Mutating an antibody Fv against a peptidylprolyl isomerase

The target, a peptidylprolyl isomerase from Rhabditida: MEHKGGAPTGSDSQSKALASATAWREAVTHKIDESKCRKAETGDTIHQQYILHLEDGTFVDSSFSRNAPFIFQLNRGQVIKGMDIAMNGMCEGERRKVIIPSEYGYGDDGRPPQIPGKARLYFDITLEKLIKKDELMNDSHLTYHS

The starting Fv, with VH and VL each numbered sequentially: VH: QVQLQESGPGLVAPSQSLSITCTVSGFSLSFNGVNWVRQPPGKGLEWLGMINLEGKGYYNSALKSRLSISKDNSKSQVFLKMNSLHTDDTARYYCARKAQEALDYWGQGTTLTVSS VL: DIVLTQSPASLSASVGETVTITCRASGNIGSALAWYQQKQGKSPQLLVYYGSRLADGVPSRFSGSGSGTQYSLKINSLQPDDFGSYYCQHGYNSPYTFGGGTKLEIK

In silico complex, binder last:
Amino acid sequence: MEHKGGAPTGSDSQSKALASATAWREAVTHKIDESKCRKAETGDTIHQQYILHLEDGTFVDSSFSRNAPFIFQLNRGQVIKGMDIAMNGMCEGERRKVIIPSEYGYGDDGRPPQIPGKARLYFDITLEKLIKKDELMNDSHLTYHS
Amino acid sequence: QVQLQESGPGLVAPSQSLSITCTVSGFSLSFNGVNWVRQPPGKGLEWLGMINLEGKGYYNSALKSRLSISKDNSKSQVFLKMNSLHTDDTARYYCARKAQEALDYWGQGTTLTVSS
Amino acid sequence: DIVLTQSPASLSASVGETVTITCRASGNIGSALAWYQQKQGKSPQLLVYYGSRLADGVPSRFSGSGSGTQYSLKINSLQPDDFGSYYCQHGYNSPYTFGGGTKLEIK
């Protein structure tokens, strides 16, 4: 039962309904005004700040503890399914808390040793910087002088 | 603005039970955990326990047989209960919000004196 | 349970000096270490989280460092308002234990 699309929002009723059936939960904790929203879309490069916990509060990982953002391309299979869903349609600068069920996370197998099987994943996420895929087409390395 | 405020009985006899209420504002208990910490007079900080987002309590190993933490999300309140009090439980009791693997906002604390 | 050993237990210093307080964890805590300042009669206040990140509003003369099991809090150019008690705490897993504290006194 794979799911594509953005995180549950007012504009993504199907993802919200499916996430509700699988115990998906989320809240926007820092909102960006719609008039200023640069939206994350498929193929964009995401610079993300995140914190990951297990249900009992056990700390798994954070970009803050490494002092470097986590960088990936949206909807390109570079992160768990739940993270692609959560980040899709986020505004640059937006922050959310997201609880991702194991079906959209690491499943029954988990990711030993830190993430057990069937674990719900408790994320704080920030879209710190967004590079639109069109912006990457401006390649200044193509200088020519024969 | 994030705020936490503790309210408790002040003075309790030995062998009785303690109940302290932490009232929070400026954040949601549905998405934030709350921890309890105490400090006996002139001594250091002692972590007592926490309540997670789902309402499950986690406790200091030495005290867990006597502690219970619960919450009411709709009232923005977290409750600390401790049974079988003795004079060593005399302390200032704090509630604090957990964020980023730290306690970023603290209440002012409430003093409990256990004395006959 | 992870035990935090904080040293020194007490420290005397003059305004303008630089001091360092250490905290050793009995196991790896993934840099999930916080430092708190507590002034006499007040609630603790967060100074540092994740071992080295300053909380909002904390002066840059405070700095945290360390990883794994060894952590330090450094206070450059002590001010009169810096005297009080300092505690480390890990946020790795329950129980979220504190170090024993360091009392920083004016010399």

Every structure and binding outcome here is predicted by computation, not measured.

1. Would E to M at VH position 101, with A to V at VL position 32, tighten predicted binding over the starting design, our reference? Result: No, it loosens greatly. VH E101 hydrogen-bonds to target H53, and both original residues touch target F59. Methionine cannot keep that polar bond, though the mutant's placement is too uncertain to assign blame.

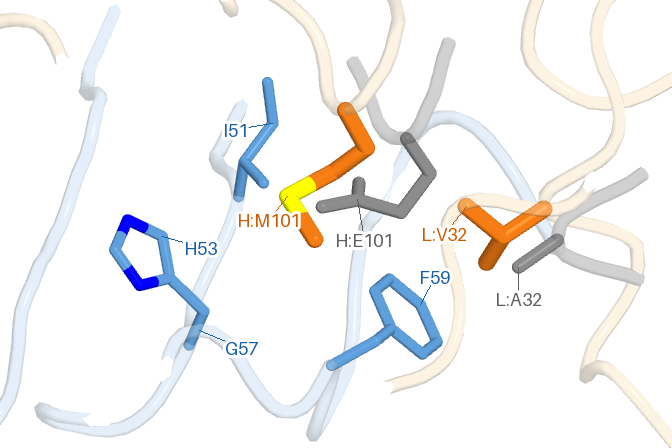
VH E101M and VL A32V by target H53 and F59, with old side chains gray, new ones orange and target residues blue. Only one of the repeated predictions is pictured each time, with dashes for its possible hydrogen bonds; the text counts only contacts that most of the models share.

2. Does A to K at VH position 99 make a stronger or weaker predicted binder? Result: Much weaker, it seems. This CDR-H3 alanine has no consistent target contact, and the mutant finds no reliable placement. Contacts leave this unexplained; perhaps lysine disturbs the loop.

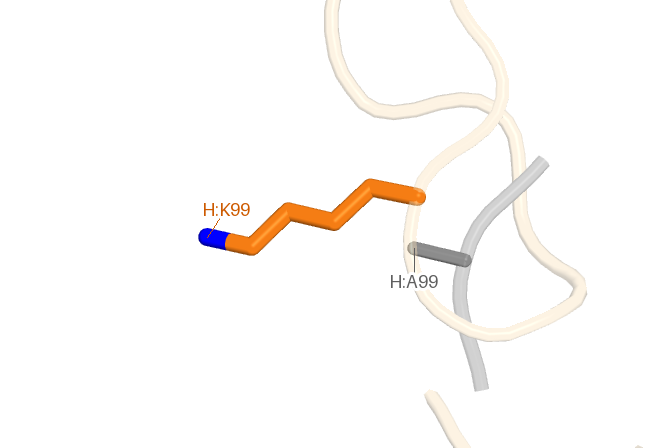
VH A99K, with no target residue near enough to draw.

3. What is expected from N to W at VH position 32, with Y to S at VL position 96? Result: Binding is likely much impaired. Tryptophan meets target T29 and K97, where asparagine only grazed K97. But serine loses tyrosine's hydrogen bond to the target G57 backbone, presumably being too short, and VH E101 leaves target F59.

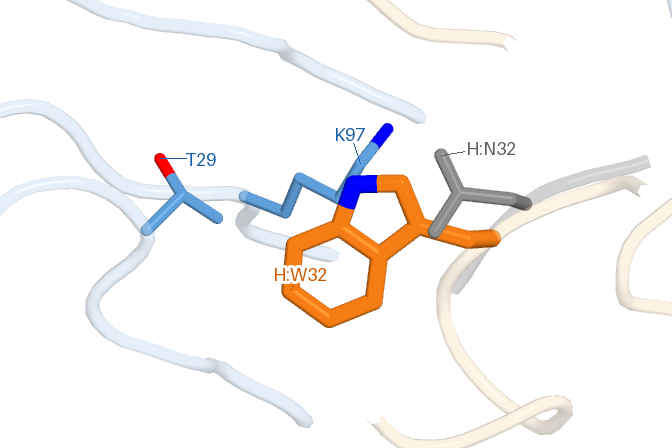
VH N32W by target T29 and K97.

4. Claim: S to K at VH position 30, with Y to R at VL position 50, improves predicted binding. Agree or disagree? Result: Disagree; it is far worse. Serine's backbone bonds to target R25, while tyrosine lies against target F59, S62, F64 and S65. The mutant cannot be placed reliably. Lysine may repel R25, or arginine may suit the aromatic patch poorly.

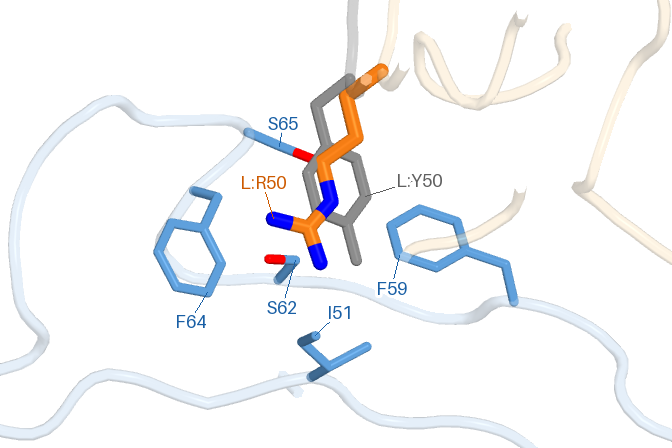
VL Y50R by target F59, S62, F64 and S65.

5. True or false: F to W at VH position 31 weakens predicted binding. Result: False; it strengthens it, and this mutant becomes the reference. Tryptophan keeps phenylalanine's contacts with target R25, E26, A27 and K97 and adds I99. Covering more of these strands apparently outweighs VH E101 losing contact with target H53.

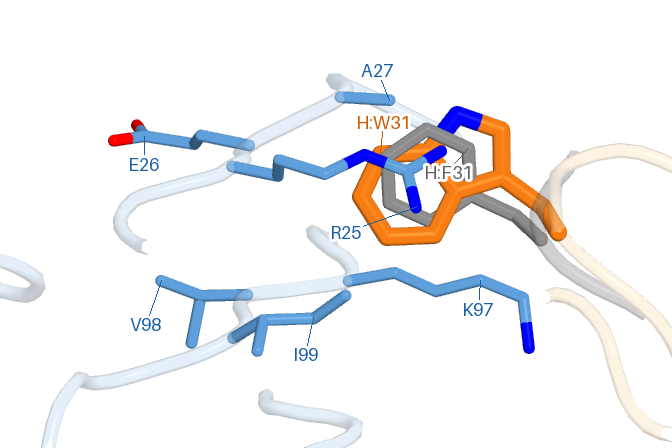
VH F31W by target R25, A27, K97 and I99.

6. Would W to V at VH position 31 give a firmer predicted hold? Result: No, a looser one. Valine touches target T29 and K97, bonding to K97 through its backbone, but gives up R25, E26, A27 and I99. VH S30 also loses its bond to R25. A small side chain seems unable to span this surface.

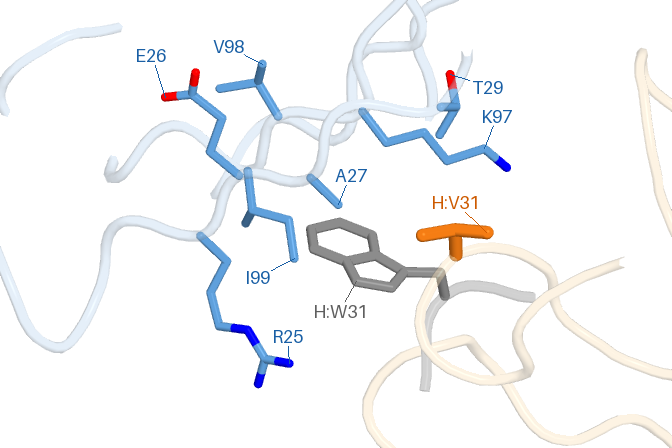
VH W31V by target R25, A27, T29 and K97.

7. With VH W31 in place, does E to M at VH position 101, plus A to V at VL position 32, make a stronger or weaker predicted binder? Result: Far weaker, it seems. Both positions still touch target F59, and methionine adds I51 and H53. However, VH Q100 loses target I51, VL Y50 loses S65, and VH E54 loses a salt bridge to R25. New hydrophobic contact need not pay.

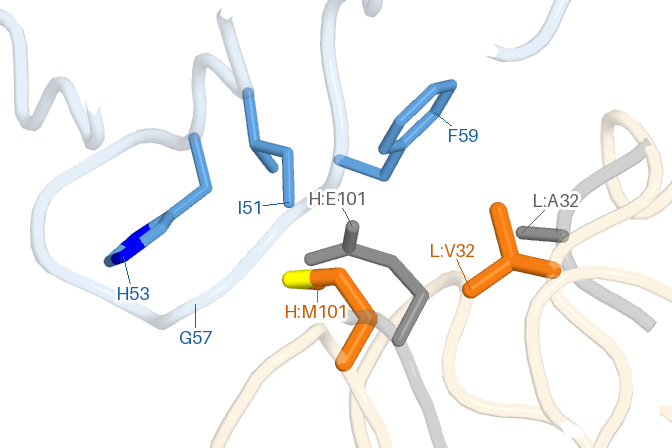
VH E101M and VL A32V by target I51, H53 and F59.

8. What is expected from G to F at VH position 33, with E to M at VH position 101? Result: Binding is likely impaired. Phenylalanine reaches target H53 and G57, where glycine had no lasting contact. Methionine again adds I51 and H53, while VL A32 loses target F59. Every mutant carrying M101 has fallen back, which casts suspicion on it.

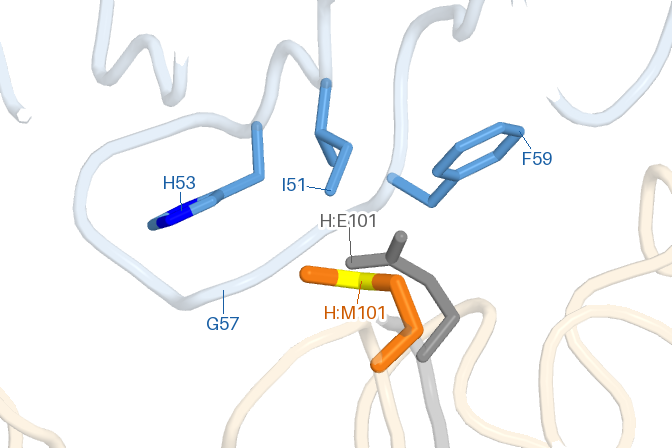
VH E101M by target I51, H53 and F59.

9. Claim: Y to G at VL position 50, with G to A at VL position 91, improves predicted binding. Agree or disagree? Result: Disagree; it is much worse. Glycine forfeits tyrosine's whole patch around target F59 and F64, and VL R53 loses its bond to target N67. Position 91 only brushes the target either way, so the missing ring is the likelier cause.

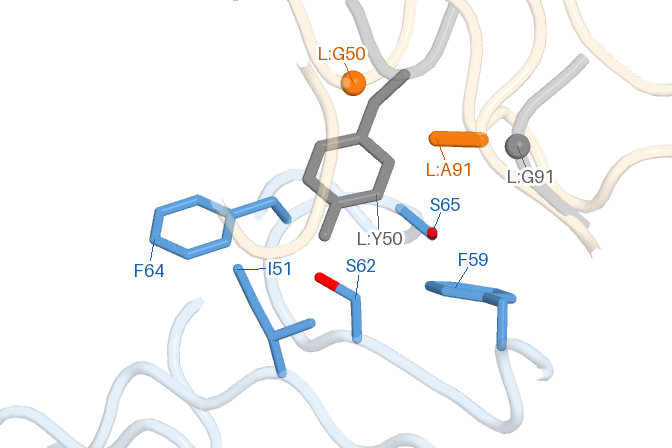
VL Y50G and G91A by target F59, S62 and F64.

10. True or false: G to R at VL position 30, with Y to R at VL position 96, weakens predicted binding. Result: False; it is roughly equal, and the reference stays. VL R30 turns a glancing contact into packing against target F59 and a bond to the V60 backbone. VL R96 preserves the bond to target G57, suggesting that a long donor can replace tyrosine.

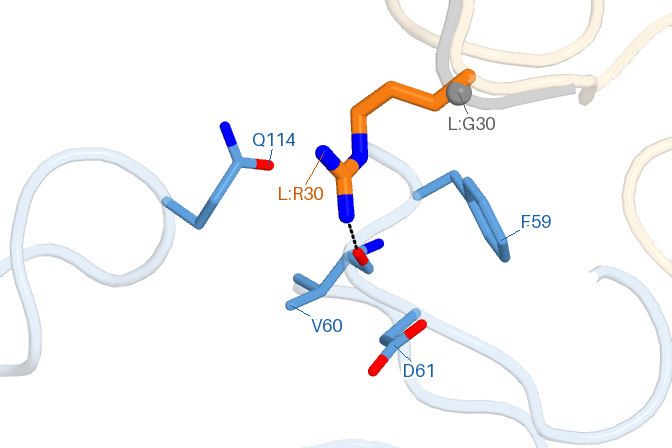
VL G30R by target F59 and V60.

11. Would W to L at VH position 31, with E to H at VH position 54, give a firmer predicted hold? Result: No, a far looser one, with no dependable placement. The mutations remove both the broad ring and a glutamate that pairs with target R25 and R120 and hydrogen-bonds to Y122. Either loss could matter.

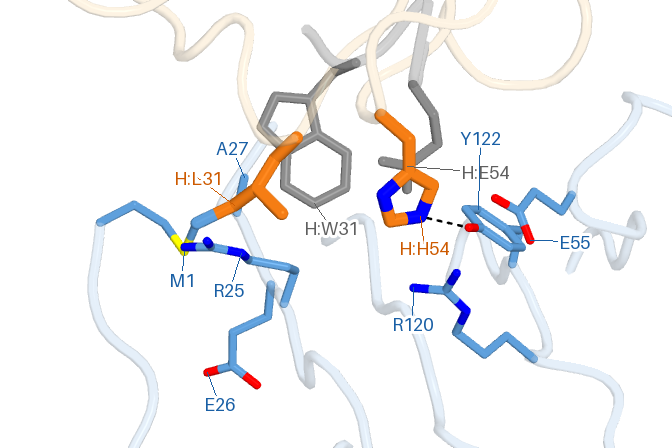
VH W31L and E54H by target R25, R120 and Y122.

12. Does G to F at VH position 33, with A to V at VL position 32, make a stronger or weaker predicted binder? Result: Stronger, it seems, and this becomes the reference. Phenylalanine adds contact with target H53 and G57 and valine keeps F59, although VH E54 loses its bridge to target R25. Neither mutation earns sole credit. Both fared badly alongside VH M101, further implicating that methionine.

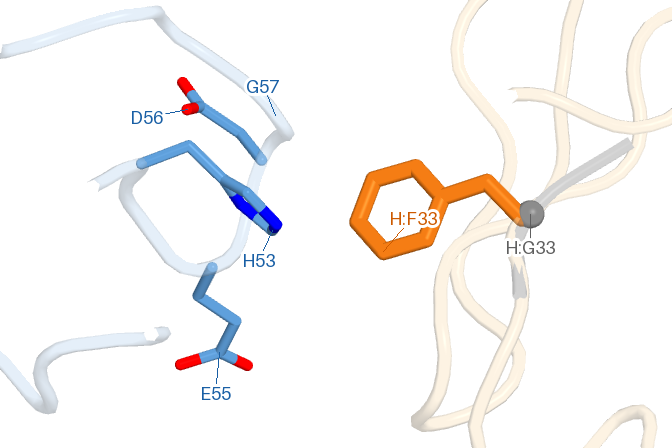
VH G33F by target H53 and G57.

13. What is expected from S to T at VH position 30, with N to Y at VH position 52? Result: Binding is likely greatly impaired. Hydrogen bonds to target R25 and the E55 backbone both disappear. The new tyrosine leans on target E55 and Y122, while VH E54 loses its hold on Y122, perhaps crowded out by the ring.

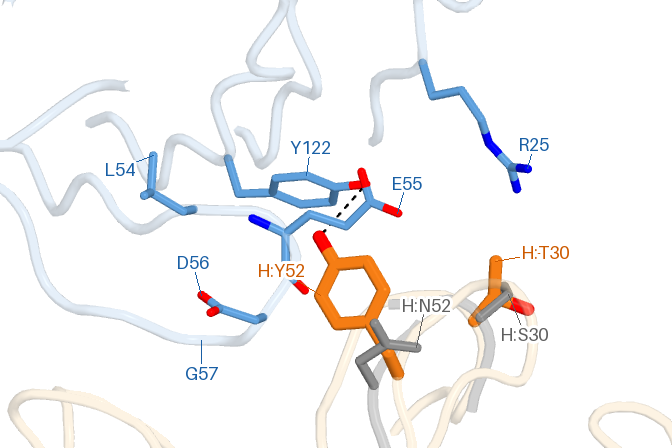
VH S30T and N52Y by target R25, E55 and Y122.

14. Claim: E to M at VH position 54 improves predicted binding. Agree or disagree? Result: Disagree; it is worse. Methionine still touches target E55 and removes a pairing of like charges there, but loses the salt bridge to R120 and the hydrogen bond to Y122. Those polar links appear worth more than the repulsion costs.

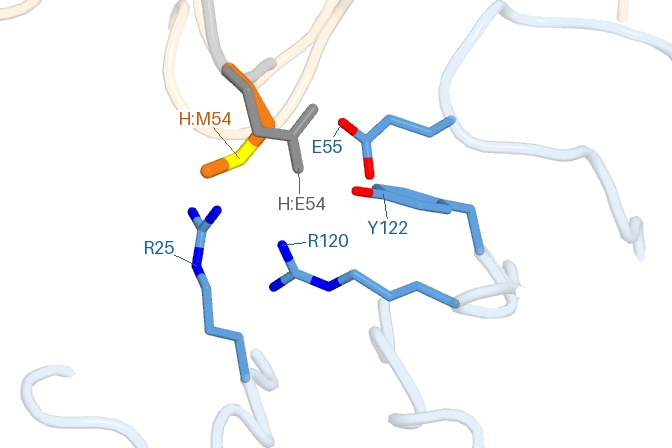
VH E54M by target E55, R120 and Y122.

15. True or false: S to A at VL position 52, with R to M at VL position 53, weakens predicted binding. Result: False; it is about equal, so the reference stands. Serine's faint contact and arginine's hydrogen bond with target N67 both go, and methionine only skims F64. This edge of the interface seems to contribute little.

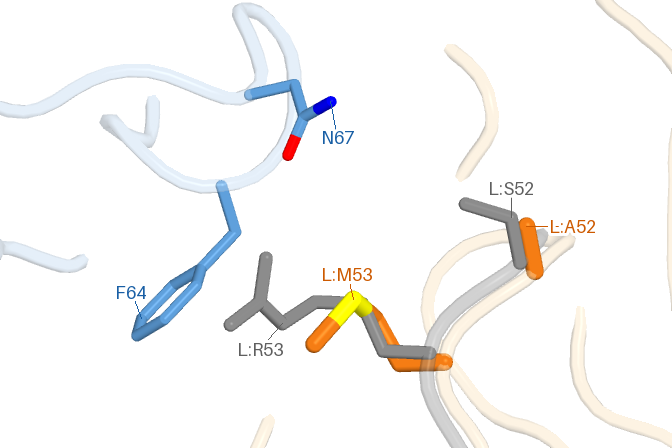
VL S52A and R53M by target F64 and N67.

16. Would N to L at VH position 52, with Y to W at VL position 92, give a firmer predicted hold? Result: No, a much looser one. Backbone bonds to target E55 and F59 vanish as the Fv settles differently, leucine by target P113 and Q114, tryptophan by G5, Y106 and R111. These contacts replace the original arrangement and apparently fail to compensate.

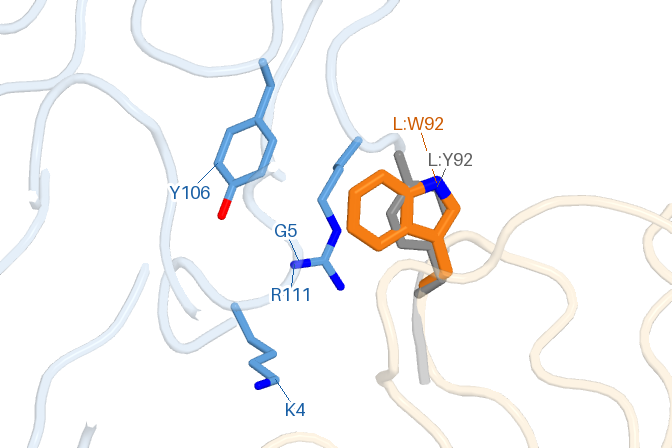
VL Y92W by target G5, Y106 and R111, with the reference laid onto the mutant's pose.

The best design is mutant 12, carrying VH W31, VH F33 and VL V32. It is predicted to bind far better than the start, with a confidently modelled interface.

Its sequence: VH: QVQLQESGPGLVAPSQSLSITCTVSGFSLSWNFVNWVRQPPGKGLEWLGMINLEGKGYYNSALKSRLSISKDNSKSQVFLKMNSLHTDDTARYYCARKAQEALDYWGQGTTLTVSS VL: DIVLTQSPASLSASVGETVTITCRASGNIGSVLAWYQQKQGKSPQLLVYYGSRLADGVPSRFSGSGSGTQYSLKINSLQPDDFGSYYCQHGYNSPYTFGGGTKLEIK

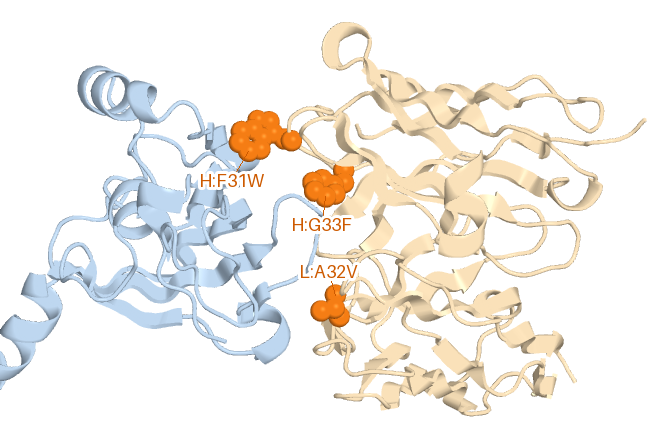
The final complex, target pale blue and Fv pale orange, with side chains that differ from the start as orange spheres.

What does this target want? The predictions favor a large aromatic at VH 31, spanning target R25 to A27, K97 and I99, and an acid at VH 54 for target R120 and Y122. Around target F59, they favor VL Y50 and Y92, with VH F33 and VL V32 taken as a pair. The exposed backbone of target E55 and G57 appears to suit hydrogen-bonding partners: asparagine at VH 52 and a long donor at VL 96. VL 30, 52 and 53 look tolerant.

The predictions argue against shrinking VH 31, lysine at VH 99 and methionine at VH 54. On the less certain evidence of paired mutations, they also favor keeping VH S30 and E101, and avoiding bulky hydrophobic residues at VH 52 or loss of the ring at VL 50.